Scientist: The target is a serine/threonine kinase protein from Cyanophyceae, possibly just one domain: MITLSLMNPAQGTSIRDWSFTEETVIRIGRAPDNEVVLLSSVVSRHHVELRRERAHWEIFSLGANGTFIDGEQVTDQAKLMDGATIRLAASGPIIQVKIDHP

The starting binder is a nanobody: QVQLQESGGGLVQAGGSLRLSCAASGNTSSIYATGWYRQAPGKEREFVAGIEIGETYYADSVKGRFTISRDNAKNTVYLQMNSLKPEDTAVYYCAAFLLNALGPYWGQGTQVTVSS

Structure prediction before any mutation:
């Protein structure tokens, strides 16, 4: 199971949580066909794709304004670790990741 | 699940105003965002305006003319459309985005026609 939490940066608390148990692809962006829809104007229509690869998750950065994991920009793809913090664009939404192992 | 009922569309002269409504029923507590989209003949559906908790967003083509708002007591989202232009002619759809559900729930659409 993977849980994505939209964070309030001022409070450090979760605004919303999405939980996925069976999905192997999770798309994040402004377009309505994403599994996680974030309507902020700095978020690309298709900004981030998370893919489950056997024993781990990978993150693919697709958005024009970039994707940041724990403050470092992802150039193409990276392994997604439990407890990682994803920021869509440098000034955009913050998603905290929780990965629960079976 | 969630059902959406749109209303308020019609024919209006350029420069006029319309207010669209999107009434939600069913499991509405899981809705985390509501958006208005529009589709003109032969074009793809495009974003118009969206509302999240405490935040509103607009396409550049409608900024300053359209206002999205929410009445939580009625589970209804409104789109106030002012200074309408022929380019705003389209079918307008509302979409509700639910926590832990695949894809949005769409309304049936309401036609807006702006004559010059």
């Amino acid at each position: 199971m993977i849980t994505l939490s939209l964070m309030n940066p001022a409070q450090g608390t979760s605004i919303r949580d999405w939980s996925f148990t069976e999905e192997t692809v999770i798309r994040i962006g402004r377009a309505p066909d994403n599994e996680v829809v974030l309507l902020s104007s700095v978020v690309s229509r298709h900004h981030v794709e998370l893919r489950r690869e056997r024993a781990h998750w990978e993150i693919f950065s697709l958005g024009a304004n970039g994707t940041f994991i724990d403050g470092e920009q992802v150039t193409d793809q990276a392994k997604l670790m439990d407890g990682a913090t994803i920021r869509l664009a440098a000034s955009g939404p913050i998603i905290q990741v929780k990965i629960d192992h079976p | 699940q969630v059902q959406l009922q749109e209303s308020g569309g019609g024919l209006v002269q350029a420069g006029g105003s319309l207010r669209l409504s999107c009434a939600a029923s069913g499991n509405t507590s899981s809705i985390y965002a509501t958006g208005w989209y529009r589709q003109a003949p032969g074009k793809e559906r495009e974003f118009v305006a969206g509302i999240e908790i405490g935040e509103t967003y607009y396409a550049d083509s409608v900024k300053g003319r359209f206002t999205i708002s929410r009445d939580n007591a009625k589970n209804t989202v409104y789109l106030q459309m002012n200074s309408l232009k022929p380019e705003d002619t389209a079918v307008y759809y509302c979409a509700a985005f639910l926590l832990n559900a695949l894809g949005p729930y769409w309304g049936q659409g309401t036609q807006v026609t702006v004559s010059s």

Where do they meet?

Colleague: On the target's strands around Arg16, Trp18 and Val37, and its loops bearing Pro32, Glu35 and Leu39. Numbering runs sequentially along each chain, not by an antibody scheme. However plausible, all structures and binding effects here are computed, not measured.

Scientist: We start with phenylalanine in place of Ile53, a binder CDR2 residue that grazes target Arg16. Does that undermine what the design does well?

Colleague: No, it is predicted to build on it. Phe53 lies against target Leu6, Ile15, Arg16 and Trp18, probably covering a largely nonpolar patch that isoleucine hardly reaches. Binder Glu52 gains contact with target Leu38, while binder Tyr32 and Pro104 ease off target Arg16 and Pro32, respectively. This becomes the reference, the best design so far, on which new mutations are made.

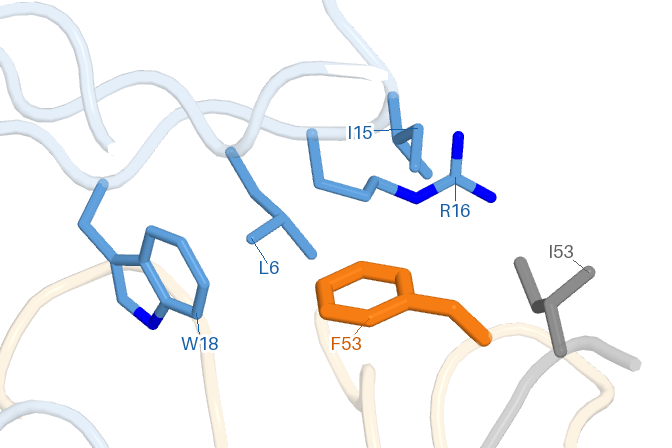
Phenylalanine (new, orange) in place of Ile53 (old, gray), with target Leu6, Ile15, Arg16 and Trp18 (blue). Here and below, any dashes link polar atoms that lie close in one sampled model; the discussion ignores those that don't recur across predictions.

Scientist: Take phenylalanine in place of Glu52 and glutamate in place of Phe53. Glu52 touches target Leu38 and hydrogen-bonds to the target's Leu39 backbone; Phe53 covers that patch. Is binding weaker?

Colleague: Yes, predicted to be far weaker, with no reliable binding arrangement. Losing the hydrogen bond or putting charge on the patch could each explain it.

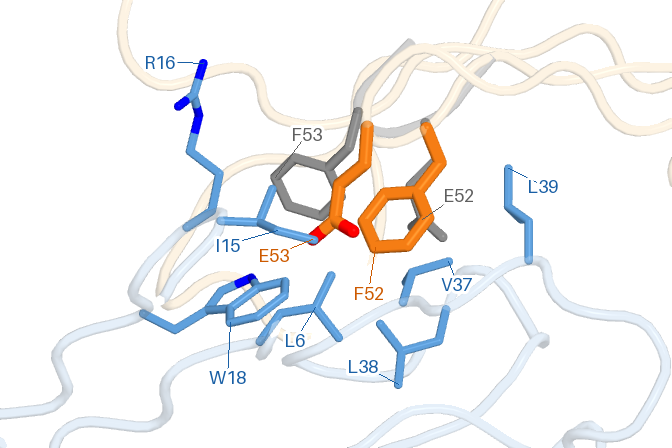
Phe52 and Glu53 overlaid on the reference pose, near target Ile15 and Leu39.

Scientist: With only asparagine in place of Phe53 on that patch, is it a stronger binder?

Colleague: No, it is modelled as much weaker and finds no settled position. This isolates position 53: a small polar amide apparently cannot replace the ring.

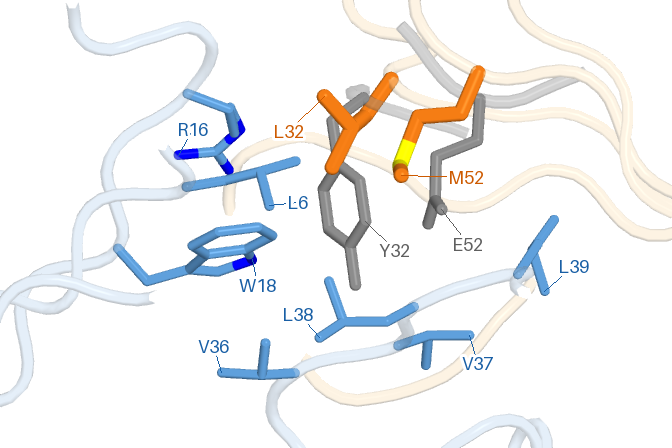
Methionine in place of Glu52 and leucine in place of Tyr32, near target Val37 and Leu39.

Scientist: That runs one step ahead. Before the asparagine comes leucine in place of Tyr32, methionine in place of Glu52 and leucine in place of Asn100. Tyr32, in CDR1, touches target Trp18 and hydrogen-bonds to the target's Val37 backbone; Glu52 bonds to target Leu39; Asn100, in CDR3, grazes target Ser19. Where does this land relative to the reference?

Colleague: Far below in the predictions, without a dependable pose. Neither Leu32 nor Met52 can supply the old side-chain hydrogen bonds, a likely cause. Like the asparagine step after it, it leaves the reference unchanged.

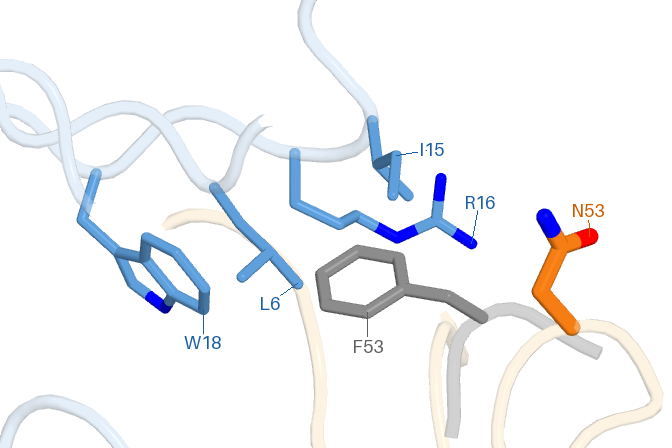
Asparagine in place of Phe53, near target Leu6, Ile15, Arg16 and Trp18.

Scientist: Next are tryptophan in place of Tyr32, histidine in place of Phe97 and isoleucine in place of Leu98. Tyr32 bonds to target Val37, Phe97 rests on target Pro32 and Val37, and Leu98 brushes target Trp18. Is binding weakened?

Colleague: Yes, severely, by prediction, and the placement is uncertain. Tryptophan lacks tyrosine's hydroxyl and histidine is more polar than phenylalanine; either may matter.

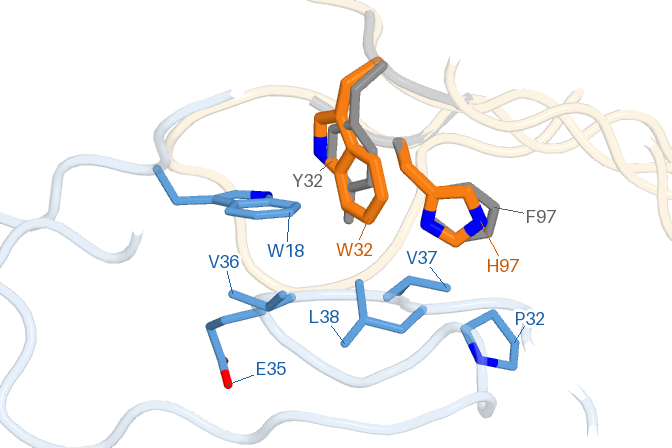
Trp32 and His97 overlaid on the reference pose, near target Pro32 and Val37.

Scientist: Consider arginine in place of Tyr32, isoleucine in place of Gly50 and histidine in place of Leu99. Tyr32 and Leu99 share target Trp18, Leu99 also meets target Arg16, and Gly50 skims target Leu39. Is that bad news?

Colleague: Yes, very bad for predicted binding, with no clear pose. Arginine near target Arg16 may be repelled, and isoleucine may crowd the interface.

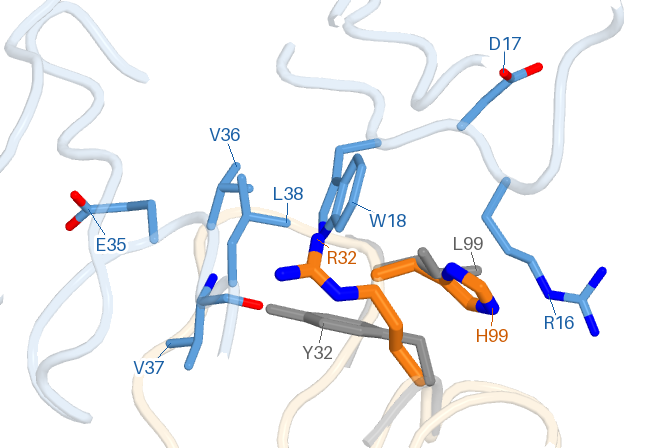
Arg32 and His99 overlaid on the reference pose, near target Arg16 and Trp18.

Scientist: Now aspartate in place of Tyr32, arginine in place of Glu55 and histidine in place of Tyr57. Tyr32 bonds to target Val37, Glu55 has no lasting contact, and Tyr57 covers target Leu39 and Ser40. Does this undermine the reference?

Colleague: Yes, badly; no convincing complex is predicted. Aspartate seems too short to do tyrosine's job, though this step cannot isolate it.

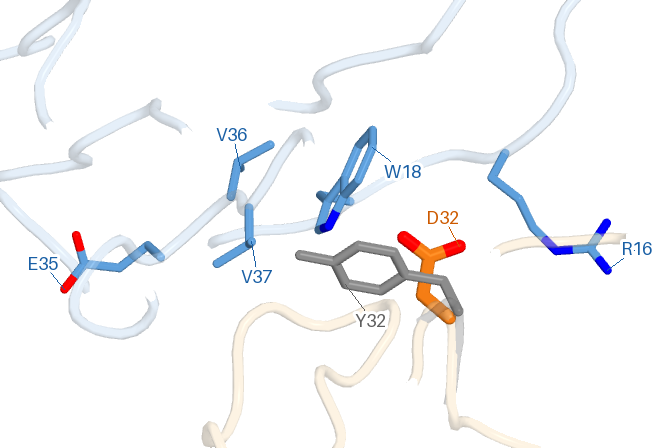
Asp32 overlaid on the reference pose, near target Trp18 and Val37.

Scientist: What about serine in place of both Glu52 and Leu99, and arginine in place of Asn100? The originals meet target Leu39, Trp18 and, faintly, Ser19, respectively. Is the binder weaker?

Colleague: Yes, computed to be much weaker, with its position unresolved. The small serines probably give up both reach and nonpolar contact.

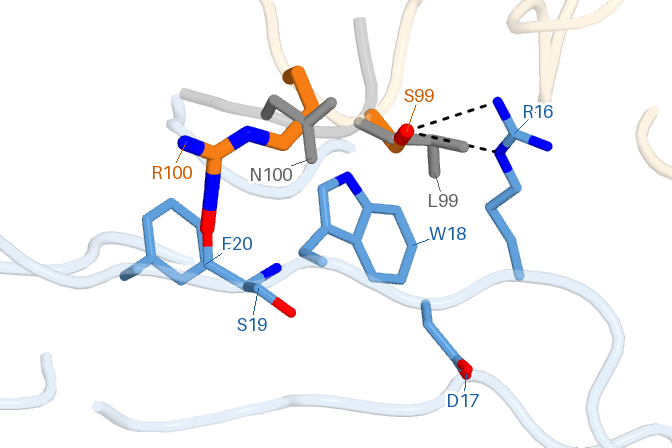
Ser99 and Arg100 mutations, near target Arg16, Trp18 and Ser19.

Scientist: Does methionine alone in place of Leu99, which lies against target Arg16 and Trp18, give a stronger binder?

Colleague: No, a far weaker one is predicted, with no trustworthy pose. Being nonpolar seems insufficient; the spot may prefer a compact, branched side chain.

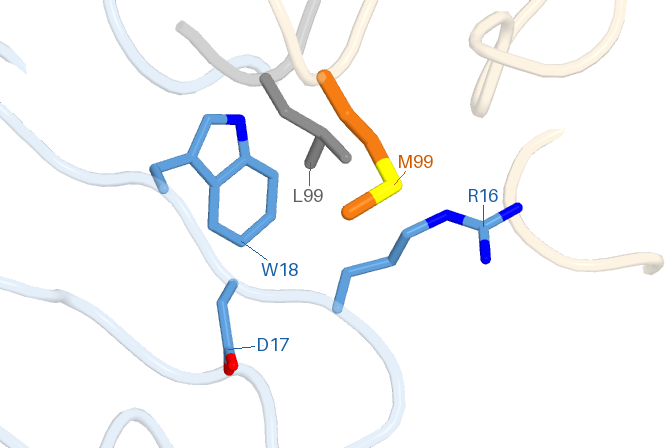
Methionine in place of Leu99, near target Arg16, Asp17 and Trp18.

Scientist: Take aspartate in place of Tyr57, glycine in place of Leu98 and histidine in place of Pro104. Tyr57 covers target Leu39 and Ser40; the others only brush target Trp18 and Pro32. Where does this land?

Colleague: Far below the reference, with no settled complex predicted. Charge beside target Leu39 may be costly, and glycine may loosen CDR3.

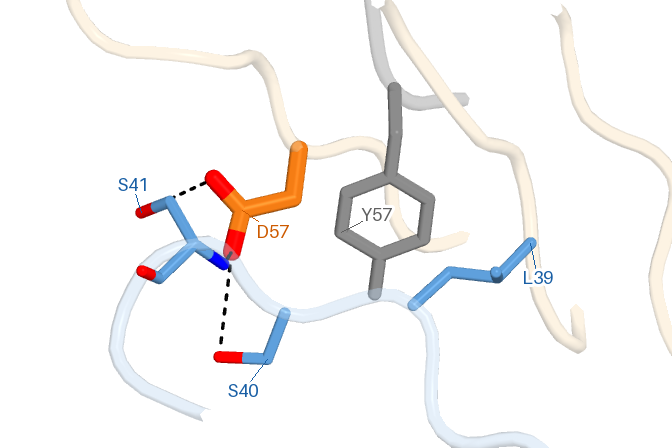
Aspartate in place of Tyr57, near target Leu39 and Ser40.

Scientist: Next, isoleucine in place of Thr56, aspartate in place of Asn100 and arginine in place of Gly103. Only Asn100 has even a light contact, with target Ser19. Does binding weaken?

Colleague: Yes, sharply in the model, leaving no reliable pose. The contacts don't explain this.

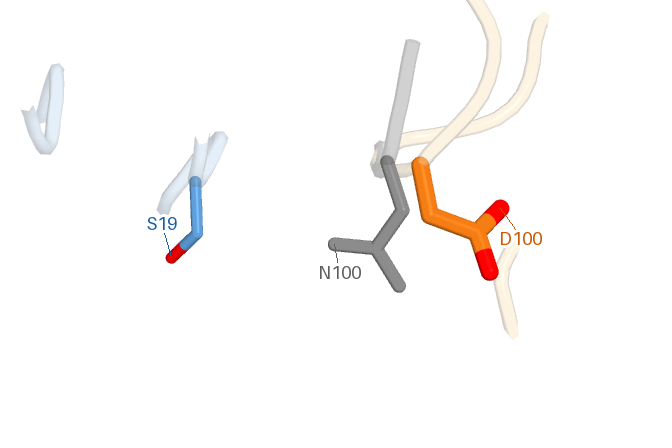
Asp100 overlaid on the reference pose, near target Ser19.

Scientist: Is proline in place of Gly103, which has no stable target contact, bad news?

Colleague: Neither good nor bad; predicted binding is about the same. Proline makes no lasting contact either, and the loop seems to tolerate it. The reference keeps glycine.

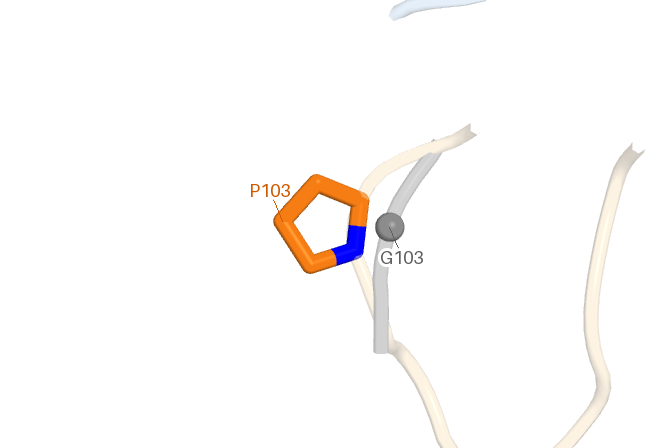
Proline in place of Gly103, with no target residue close enough to show.

Scientist: Now proline in place of Gly103 comes with histidine in place of Tyr57, on target Leu39 and Ser40, and valine in place of Leu99, on target Arg16 and Trp18. Does that undermine the reference?

Colleague: No, it is predicted to build on it, and all three carry forward. His57 keeps tyrosine's contacts and adds a hydrogen bond to the target's Leu39 backbone. Branched Val99 keeps leucine's contacts, though binder Phe53 loses target Trp18. The new bond may help, but the credit cannot be separated.

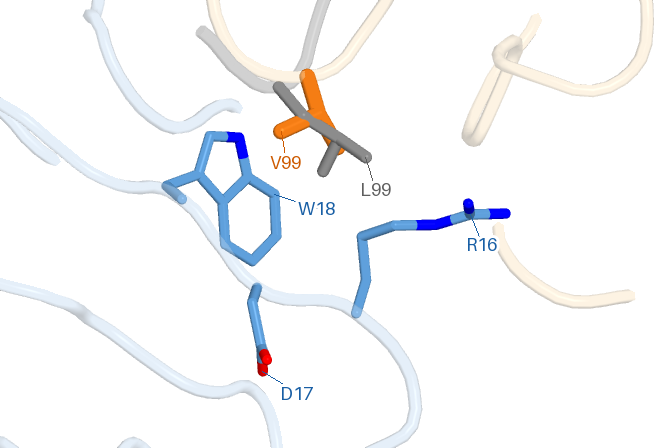
Valine in place of Leu99, near target Arg16, Asp17 and Trp18.

Scientist: Does leucine alone in place of Tyr32, the partner of target Trp18 and Val37, make a weaker binder?

Colleague: Yes, far weaker by prediction, with no clear placement. That suggests the ring and hydroxyl matter, and fits the other losses involving this position.

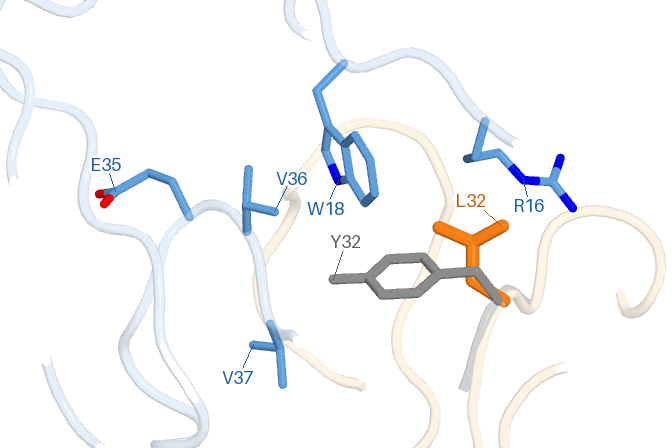
Leu32 overlaid on the reference pose, near target Trp18 and Val37.

Scientist: Consider tyrosine in place of Ile51, which grazes target Leu39, and aspartate in place of Asn100, which now hydrogen-bonds to the target's Ser19 backbone. Is this stronger?

Colleague: Yes, predicted stronger, and it becomes the reference. Tyr51 remains peripheral and Asp100 loses the bond, but binder Ser29 gains a backbone hydrogen bond to target Arg16. The benefit may be indirect, through loop positioning.

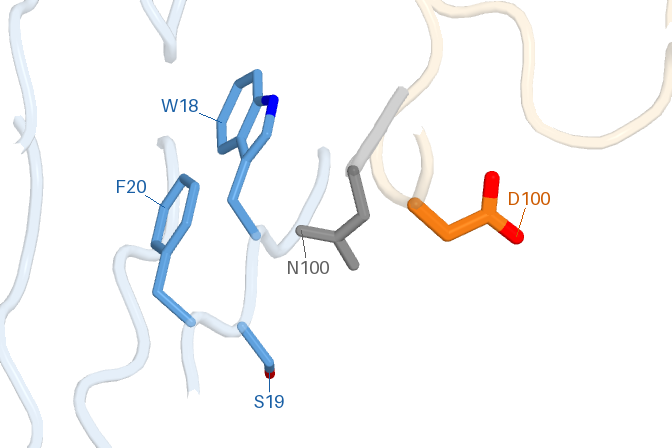
Aspartate in place of Asn100, near target Trp18, Ser19 and Phe20.

Scientist: Next are isoleucine in place of Thr28, asparagine in place of Ser29 and histidine in place of Leu102. Thr28 has no steady partner, Ser29 makes that backbone bond, and Leu102 touches target Glu35. Where does this land?

Colleague: Above the reference in the predictions, so all three stay. The contacts are unchanged and don't explain the gain, though histidine may suit the acidic neighbour.

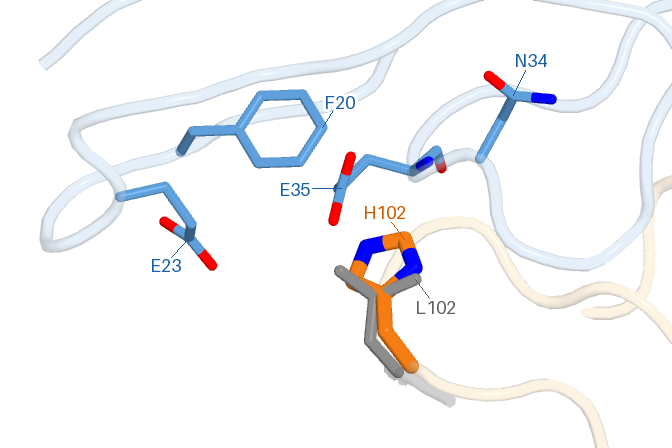
Histidine in place of Leu102, near target Glu23, Asn34 and Glu35.

Scientist: Take proline in place of His102, against target Glu35, and serine in place of Pro104, which skims target Pro32. Is binding weaker?

Colleague: No, it is computed to be stronger, and both are kept. Pro102 leaves target Glu35 to binder Pro103, while Ser104 stays marginal. Binder Tyr32 loses its packing against target Val37 but keeps the hydrogen bond. Adjacent prolines may shape CDR3 favorably.

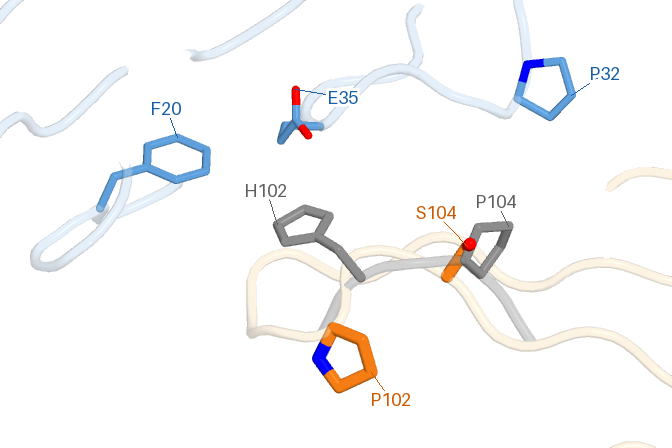
Pro102 and Ser104 mutations, near target Pro32 and Glu35.

Scientist: Now glutamate in place of Phe53, leucine in place of His57 and valine in place of Phe97. Phe53 covers target Leu6, Ile15 and Arg16, His57 bonds to target Leu39, and Phe97 meets target Pro32 and Val37. Is that bad news?

Colleague: Yes, very bad; no dependable complex is predicted. Removing two nonpolar rings and a hydrogen bond probably costs too much.

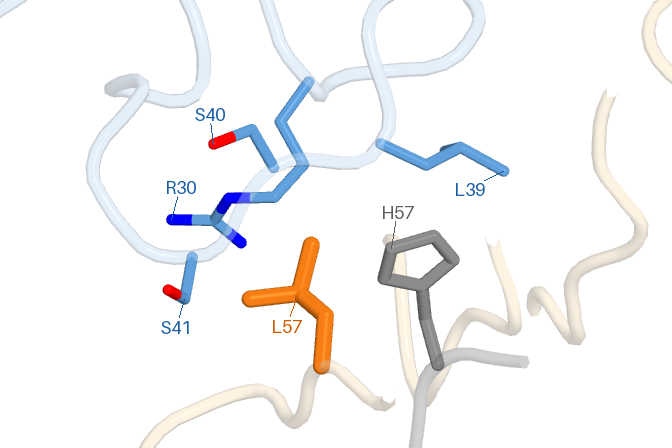
Leucine in place of His57, near target Arg30, Leu39 and Ser40.

Scientist: Which design is best overall?

Colleague: The current reference, predicted to bind far better than the start, with a confidently modelled interface: QVQLQESGGGLVQAGGSLRLSCAASGNINSIYATGWYRQAPGKEREFVAGYEFGETHYADSVKGRFTISRDNAKNTVYLQMNSLKPEDTAVYYCAAFLVDAPPSYWGQGTQVTVSS

It carries Ile28, Asn29, Tyr51, Phe53, His57, Val99, Asp100, Pro102, Pro103 and Ser104.

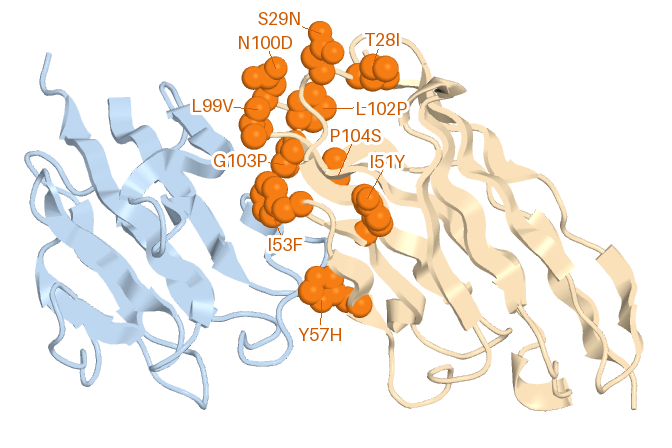
The final complex, target pale blue and binder pale orange, with mutated side chains as orange spheres.

Scientist: What does this target want from a binder?

Colleague: The predictions favor nonpolar cover combined with hydrogen bonds to the target's backbone. For cover, they favor aromatic Phe53 on target Leu6, Ile15 and Arg16, Phe97 on target Pro32 and Val37, and branched valine or leucine at 99 against target Arg16 and Trp18. From the binder's framework, Tyr37 and Trp106 meet target Pro32, and Phe47 meets target Leu39.

For hydrogen bonds, they favor binder Tyr32 reaching target Val37, and binder Glu52 and His57 reaching target Leu39. The binder's backbone at 29 and 30 also holds target Arg16.

They argue against leucine at 32, asparagine at 53 and methionine at 99, each very costly alone. Less certainly, since these come in combinations, they disfavor replacing Glu52 or Phe97 and putting charge at 32, 53 or 57.